The target is the antitoxin Xre/MbcA/ParS-like toxin-binding domain-containing protein from Marinobacter.

Target sequence: MSQAKRWVTGVTDVNEEEVVAELREQVYREVVALWEGDKANADRWLSSPIRALGDRTPISMMETKPELQKIRSLIDKWQRGAVS

Starting nanobody, numbered sequentially rather than by an antibody scheme: QVQLQESGGGLVQAGGSLRLSCAASERTLSSYAIGWFRQGPGKEREFAAAISGNLGFTYYADSVKGRFTISRDNDKNTVYLQMNSLKPDDTAVYYCAATEWLPRGLRFSPENFDYWGQGTQVTVSS

Backbone model:
Amino acid sequence: MSQAKRWVTGVTDVNEEEVVAELREQVYREVVALWEGDKANADRWLSSPIRALGDRTPISMMETKPELQKIRSLIDKWQRGAVS
Amino acid sequence: QVQLQESGGGLVQAGGSLRLSCAASERTLSSYAIGWFRQGPGKEREFAAAISGNLGFTYYADSVKGRFTISRDNDKNTVYLQMNSLKPDDTAVYYCAATEWLPRGLRFSPENFDYWGQGTQVTVSS
């Protein structure tokens, strides 16, 4: 019972740790999609310093909601201007 | 097709430690999320710990947080479960499982994992 309640979507008392973890996996899926499903290249990009992120690696910015949202915004900008 | 093999199980006294290993036969393990599940006597198989693919983020069931540590060694194509402060209630067959993507909503249920090892018995005596 307790483990199932902790992970069930739609429960109004989901803690912030679970929300961040779910967002992290969603952002990772979006990054891999930017690389057309190529996880190896996506992972390489995630481990590389990116100028648009102040020369931080994207993977170092996947621990908090604001950081994850910044990565998502960068991807969205690229898709609108370069790949969409 | 991923083939998984667990090892490191055995008999240990309460308070003791064991390290389980989950090795893959092919070099694809780093692209998969790996979970450890366990099934105690008369119980359903339940989630214990998981690690994402190359990102390396870890997740734990509340019953094992602080006592178990999951880790990955990509050079050895192996995932480990370090189990400390073991209790009799930790007695179970431990399975490693793999899936390409962690389930949406992070619902770590057996049906969300695609490939399974054969299991290794861990017995914790009082």

All structures and outcomes here come from computation, not from measured binding.

## Leu102→Gln

The binder's Leu102, in CDR3, packs against target Glu25 and makes a backbone hydrogen bond to target Arg29. With Gln there, predicted binding is reduced, and the variant has no reliable placement on the target. Leucine probably rests on the hydrocarbon part of Glu25, where a polar amide would fit less well.

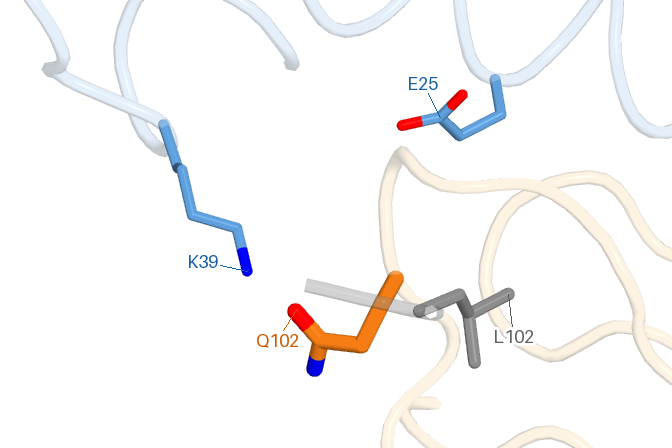
Leu102→Gln near target Glu25 and Lys39, with the old side chain in gray, the new one in orange and target residues in blue. These views use one predicted model apiece and draw its polar contacts as dashes; the text goes by what most predictions agree on, which may be fewer bonds.

## Leu102→Ile

The same leucine, lying against Glu25 and bonded to Arg29, now becomes its isomer. This variant ranks higher and becomes the working design. Ile102 keeps the Glu25 packing, but the Arg29 bond disappears and the binder shifts on the target. Branching nearer the backbone may settle the loop more favorably, though the contacts alone don't explain the gain.

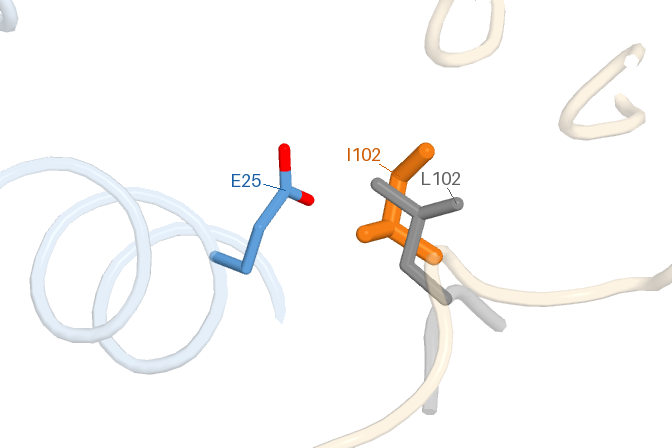
Leu102→Ile beside target Glu25.

## Tyr59→Phe

In CDR2, the binder's Tyr59 both hydrogen-bonds to and packs against target Glu25. Phe keeps the ring and removes the hydroxyl. The variant is expected to be a weaker binder, and its position on the target is uncertain. Since only the hydroxyl differs, its bond to the carboxylate is the likely missing piece.

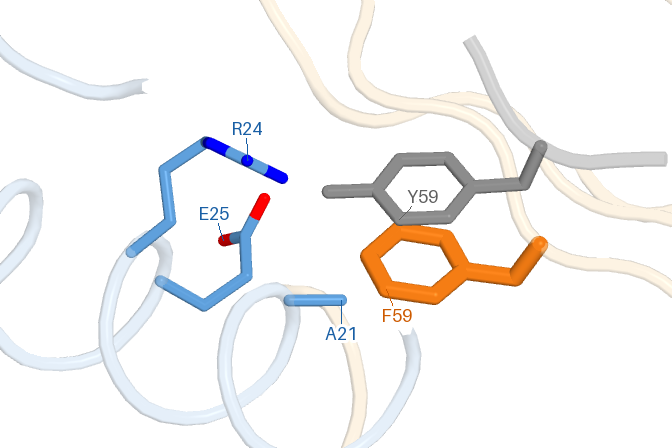
Tyr59→Phe with target Ala21, Arg24 and Glu25.

## Leu55→Val + Leu106→Gly

The binder's Leu55, in CDR2, touches target Tyr28, Ile59 and Met62, while Leu106, in CDR3, currently leans on target Glu18. Shrinking both is predicted to be very harmful, and no dependable binding arrangement emerges. Each mutation removes hydrophobic surface that presumably holds its loop against the target, but their separate costs can't be told apart.

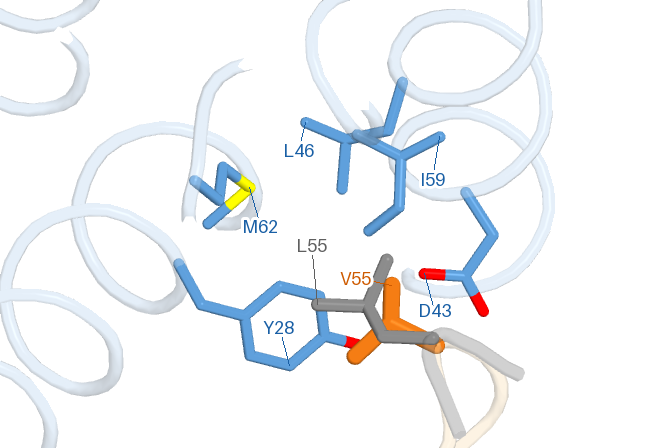
Leu55→Val with target Tyr28, Asp43, Leu46, Ile59 and Met62.

## Trp101→Lys

Trp101 in the binder's CDR3 lies against target Tyr28, Arg29, Val32 and Lys39. The lysine variant ranks far lower, with no convincing model of the complex. A thin, flexible chain probably can't cover the surface that the indole does, and it would bring positive charge close to Arg29 and Lys39.

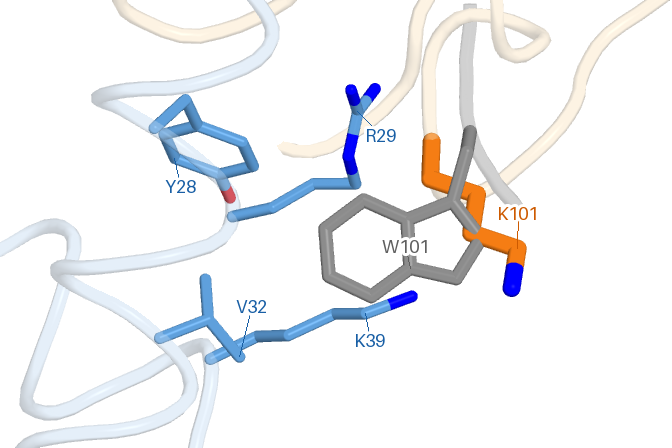
Trp101→Lys among target Tyr28, Arg29, Val32 and Lys39.

## Tyr59→Met

This mutation removes both the ring and the hydroxyl with which Tyr59 engages target Glu25. Predicted binding is sharply reduced, and the binder can't be placed with confidence. The drop is larger than with Phe, which suggests that the rigid ring contributes something beyond holding the hydroxyl in position.

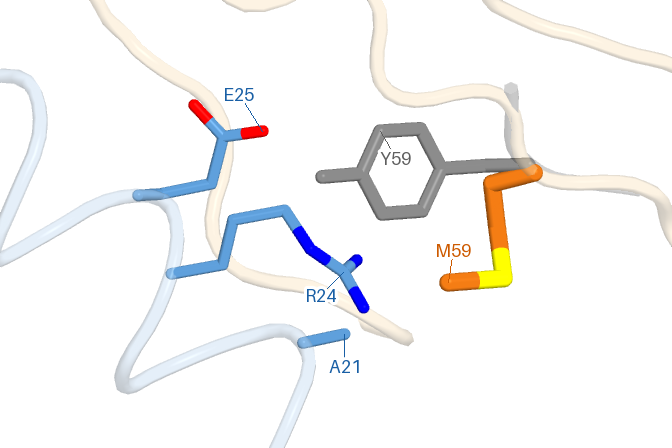
Tyr59→Met, overlaid on the working design's pose, with target Ala21, Arg24 and Glu25.

## Ser31→Ile

The binder's Ser31, in CDR1, hydrogen-bonds to target Lys39 through its backbone. Ile is predicted to be harmless but no real help, so the working design keeps Ser. The binder shifts, yet the bond survives, as one might expect of a contact that doesn't use the side chain.

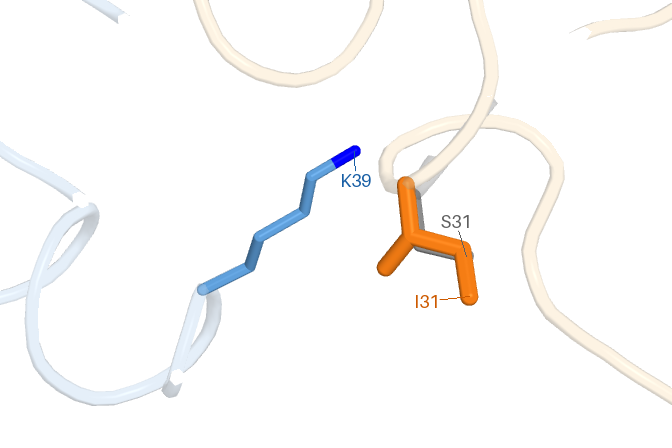
Ser31→Ile next to target Lys39.

## Ile102→His

Here an imidazole replaces the isoleucine that packs on target Glu25. The result is expected to be a much weaker binder, and the modelled complex is unreliable. Taken with the Gln result, this suggests that position 102 favors an aliphatic side chain over a polar one, even with charged target residues nearby.

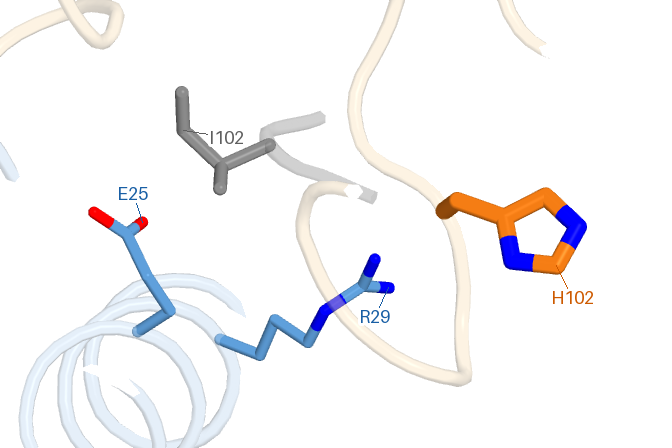
Ile102→His, overlaid on the working design's pose, with target Glu25 and Arg29.

## Leu55→Phe

Leu55 sits on the hydrophobic patch formed by target Tyr28, Ile59 and Met62. With Phe, predicted binding is improved, and the mutation joins Ile102 in the working design. The ring keeps Tyr28 and Ile59, gives up Met62, and reaches Asp43 and Leu46. A larger, flat hydrophobic group seems to fill this space between the target's helices better.

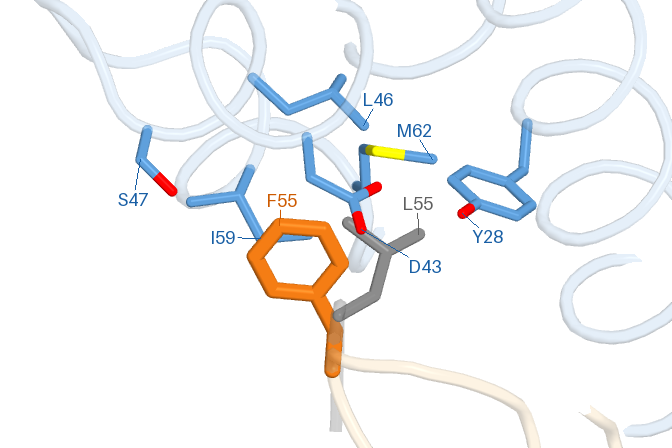
Leu55→Phe with target Tyr28, Asp43, Leu46, Ser47, Ile59 and Met62.

## Ser31→Leu + Phe57→Trp

Ser31 offers only its backbone bond to target Lys39, and the binder's Phe57, in CDR2, packs on target Arg24 and Ile59. Together the mutations are predicted to be helpful, and both are carried forward.

Leu31 keeps the backbone bond and adds packing against Lys39. Trp57 retains Arg24 and Ile59 while extending to Glu25, Tyr28 and Met62. Broader packing is a plausible reason for the gain, but neither mutation is tested alone, so the credit stays with the pair.

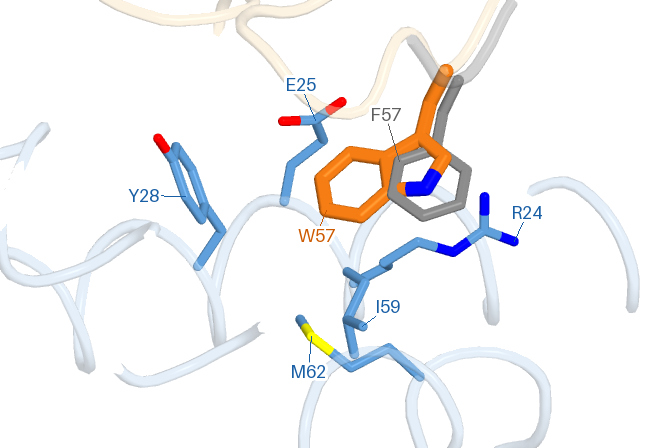
Phe57→Trp with target Arg24, Glu25, Tyr28, Ile59 and Met62.

## Arg104→Glu

The binder's Arg104, in CDR3, packs against target Arg29, putting like charges close together. Reversing the charge leaves predicted binding essentially unchanged, and Arg stays. Glu104 only grazes Arg29, while elsewhere the binder's Asn54 picks up a hydrogen bond and packing with target Asp43. Relief from repulsion may be offset by lost packing, or this position may simply matter little.

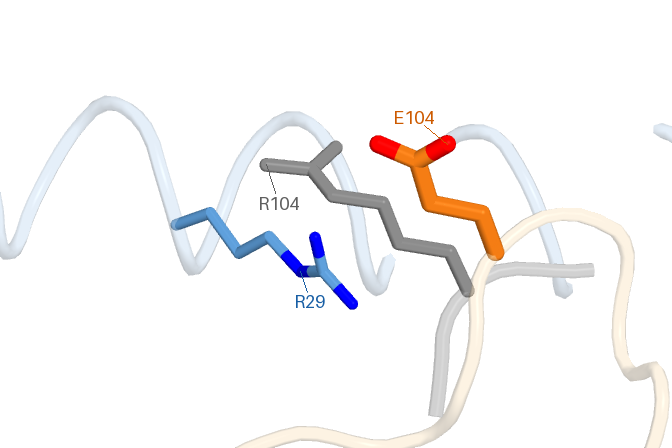
Arg104→Glu near target Arg29.

## Trp57→Met

Trp57 spans target Arg24, Glu25, Tyr28, Ile59 and Met62. Putting Met in its place gives a variant that ranks far lower and has no trustworthy docked position. Met is hydrophobic too, so the likely requirement is the breadth and rigidity of an aromatic ring.

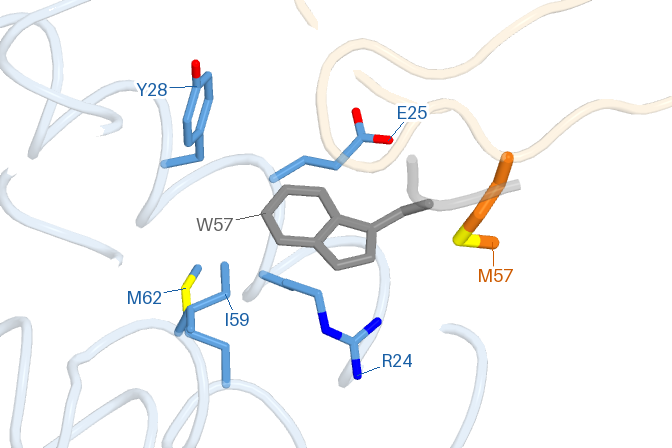
Trp57→Met with target Arg24, Glu25, Tyr28, Ile59 and Met62.

## Leu31→Asp

Leu31 touches target Lys39 through both packing and a backbone hydrogen bond. The Asp variant ranks about level with the working design, which keeps Leu. The backbone bond remains, the packing goes, and no salt bridge appears despite the opposite charges. This side chain seems to matter little, which hints that Trp57 supplies most of the earlier pair's gain.

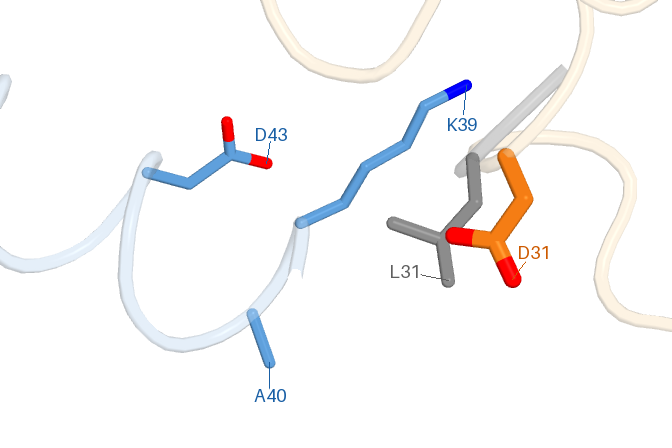
Leu31→Asp with target Lys39, Ala40 and Asp43.

## Leu106→Lys

In the current working design, Leu106 packs against target Glu22, close to Glu18. Lysine here is predicted to be very harmful. It makes only glancing contact with either glutamate, and the binder's Phe55 also loses its packing on target Tyr28. Exposed charges often gain little from pairing in water, so leucine's packing is probably worth more, perhaps by steadying the whole binder.

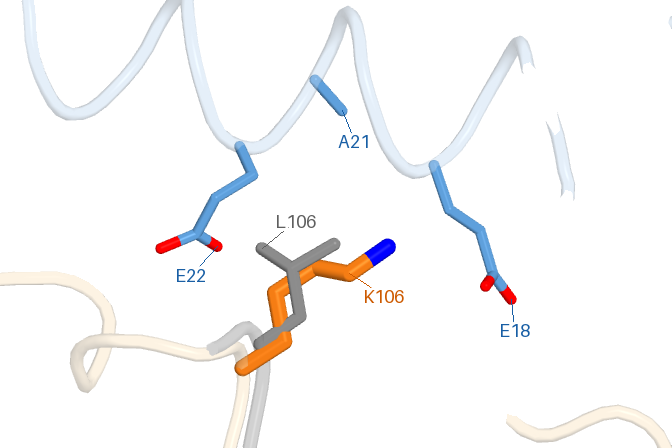
Leu106→Lys with target Glu18, Ala21 and Glu22.

## Trp57→Asn

A small amide replaces the indole that covers target Arg24, Glu25, Tyr28, Ile59 and Met62. Predicted binding is greatly reduced, and the model settles on no credible arrangement. Asn could in principle hydrogen-bond to the charged residues, but as with Met, the loss of a broad ring appears to dominate.

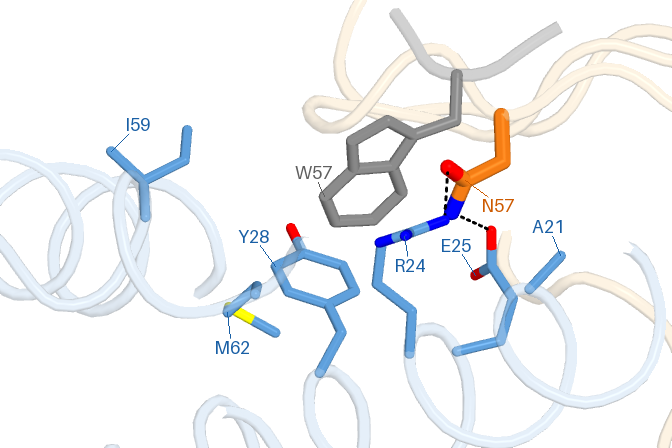
Trp57→Asn with target Ala21, Arg24, Glu25, Tyr28, Ile59 and Met62.

## Phe55→His

Phe55 packs on target Tyr28, Asp43, Leu46 and Ile59. With the smaller, more polar histidine ring, the variant is expected to be a weaker binder, so Phe stays. His55 keeps only Ile59. Elsewhere, the binder's Ser52 gains a hydrogen bond to target Glu25, and Leu106 loses its packing on Glu22. This patch apparently needs hydrophobic bulk, and aromatic character alone isn't enough.

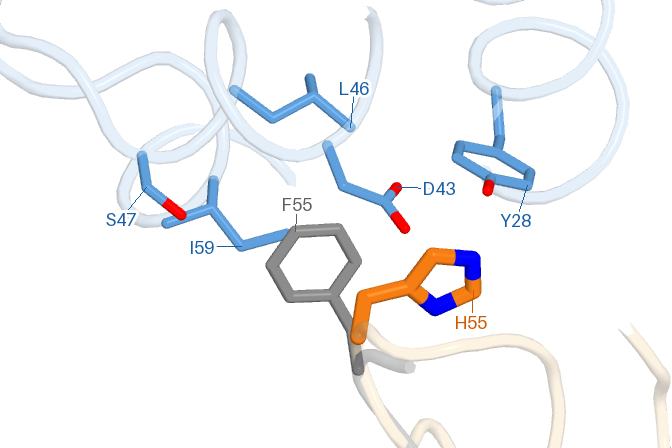
Phe55→His with target Tyr28, Asp43, Leu46, Ser47 and Ile59.

## The resulting design

The best design overall carries Ser31→Leu + Leu55→Phe + Phe57→Trp + Leu102→Ile. It ranks far higher than the starting nanobody, although its predicted interface is only moderately confident.

Final sequence: QVQLQESGGGLVQAGGSLRLSCAASERTLSLYAIGWFRQGPGKEREFAAAISGNFGWTYYADSVKGRFTISRDNDKNTVYLQMNSLKPDDTAVYYCAATEWIPRGLRFSPENFDYWGQGTQVTVSS

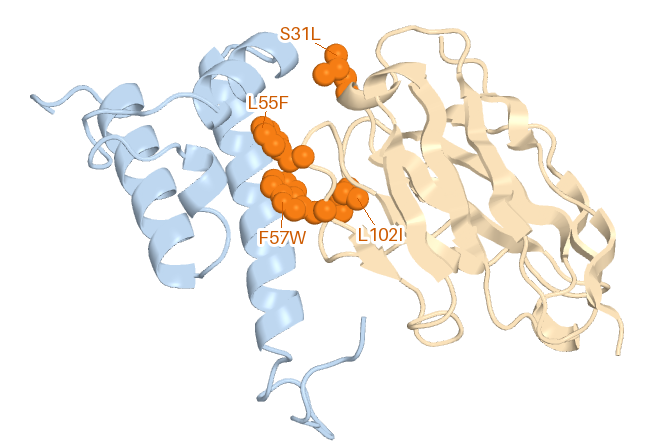
The final complex, with the target in pale blue, the binder in pale orange and the side chains that differ from the start as orange spheres.

## What the predictions favor

The predictions favor large hydrophobic rings gathered around target Tyr28. In the binder, these are Phe55 reaching toward Leu46 and Ile59, Trp57 stretching from Arg24 to Met62, and Trp101 against Arg29, Val32 and Lys39. Target Glu25 is best met by Tyr59, with both ring and hydroxyl, and by an aliphatic residue at 102, preferably Ile. Leu is the preferred residue among those tried at 106, beside Glu22.

The binder's backbone supplies further hydrogen bonds, from residues 31 and 100 to target Lys39 and from Gly105 to target Glu22. The side chains at 31 and 104 look the most tolerant of change.

Avoid trading the large rings for smaller or flexible side chains, removing the Tyr59 hydroxyl, or making 55, 102 or 106 polar. Although this target surface is rich in charged residues, adding an opposite charge at 31, 104 or 106 brings no predicted gain, and the improvements all come from changes to hydrophobic side chains.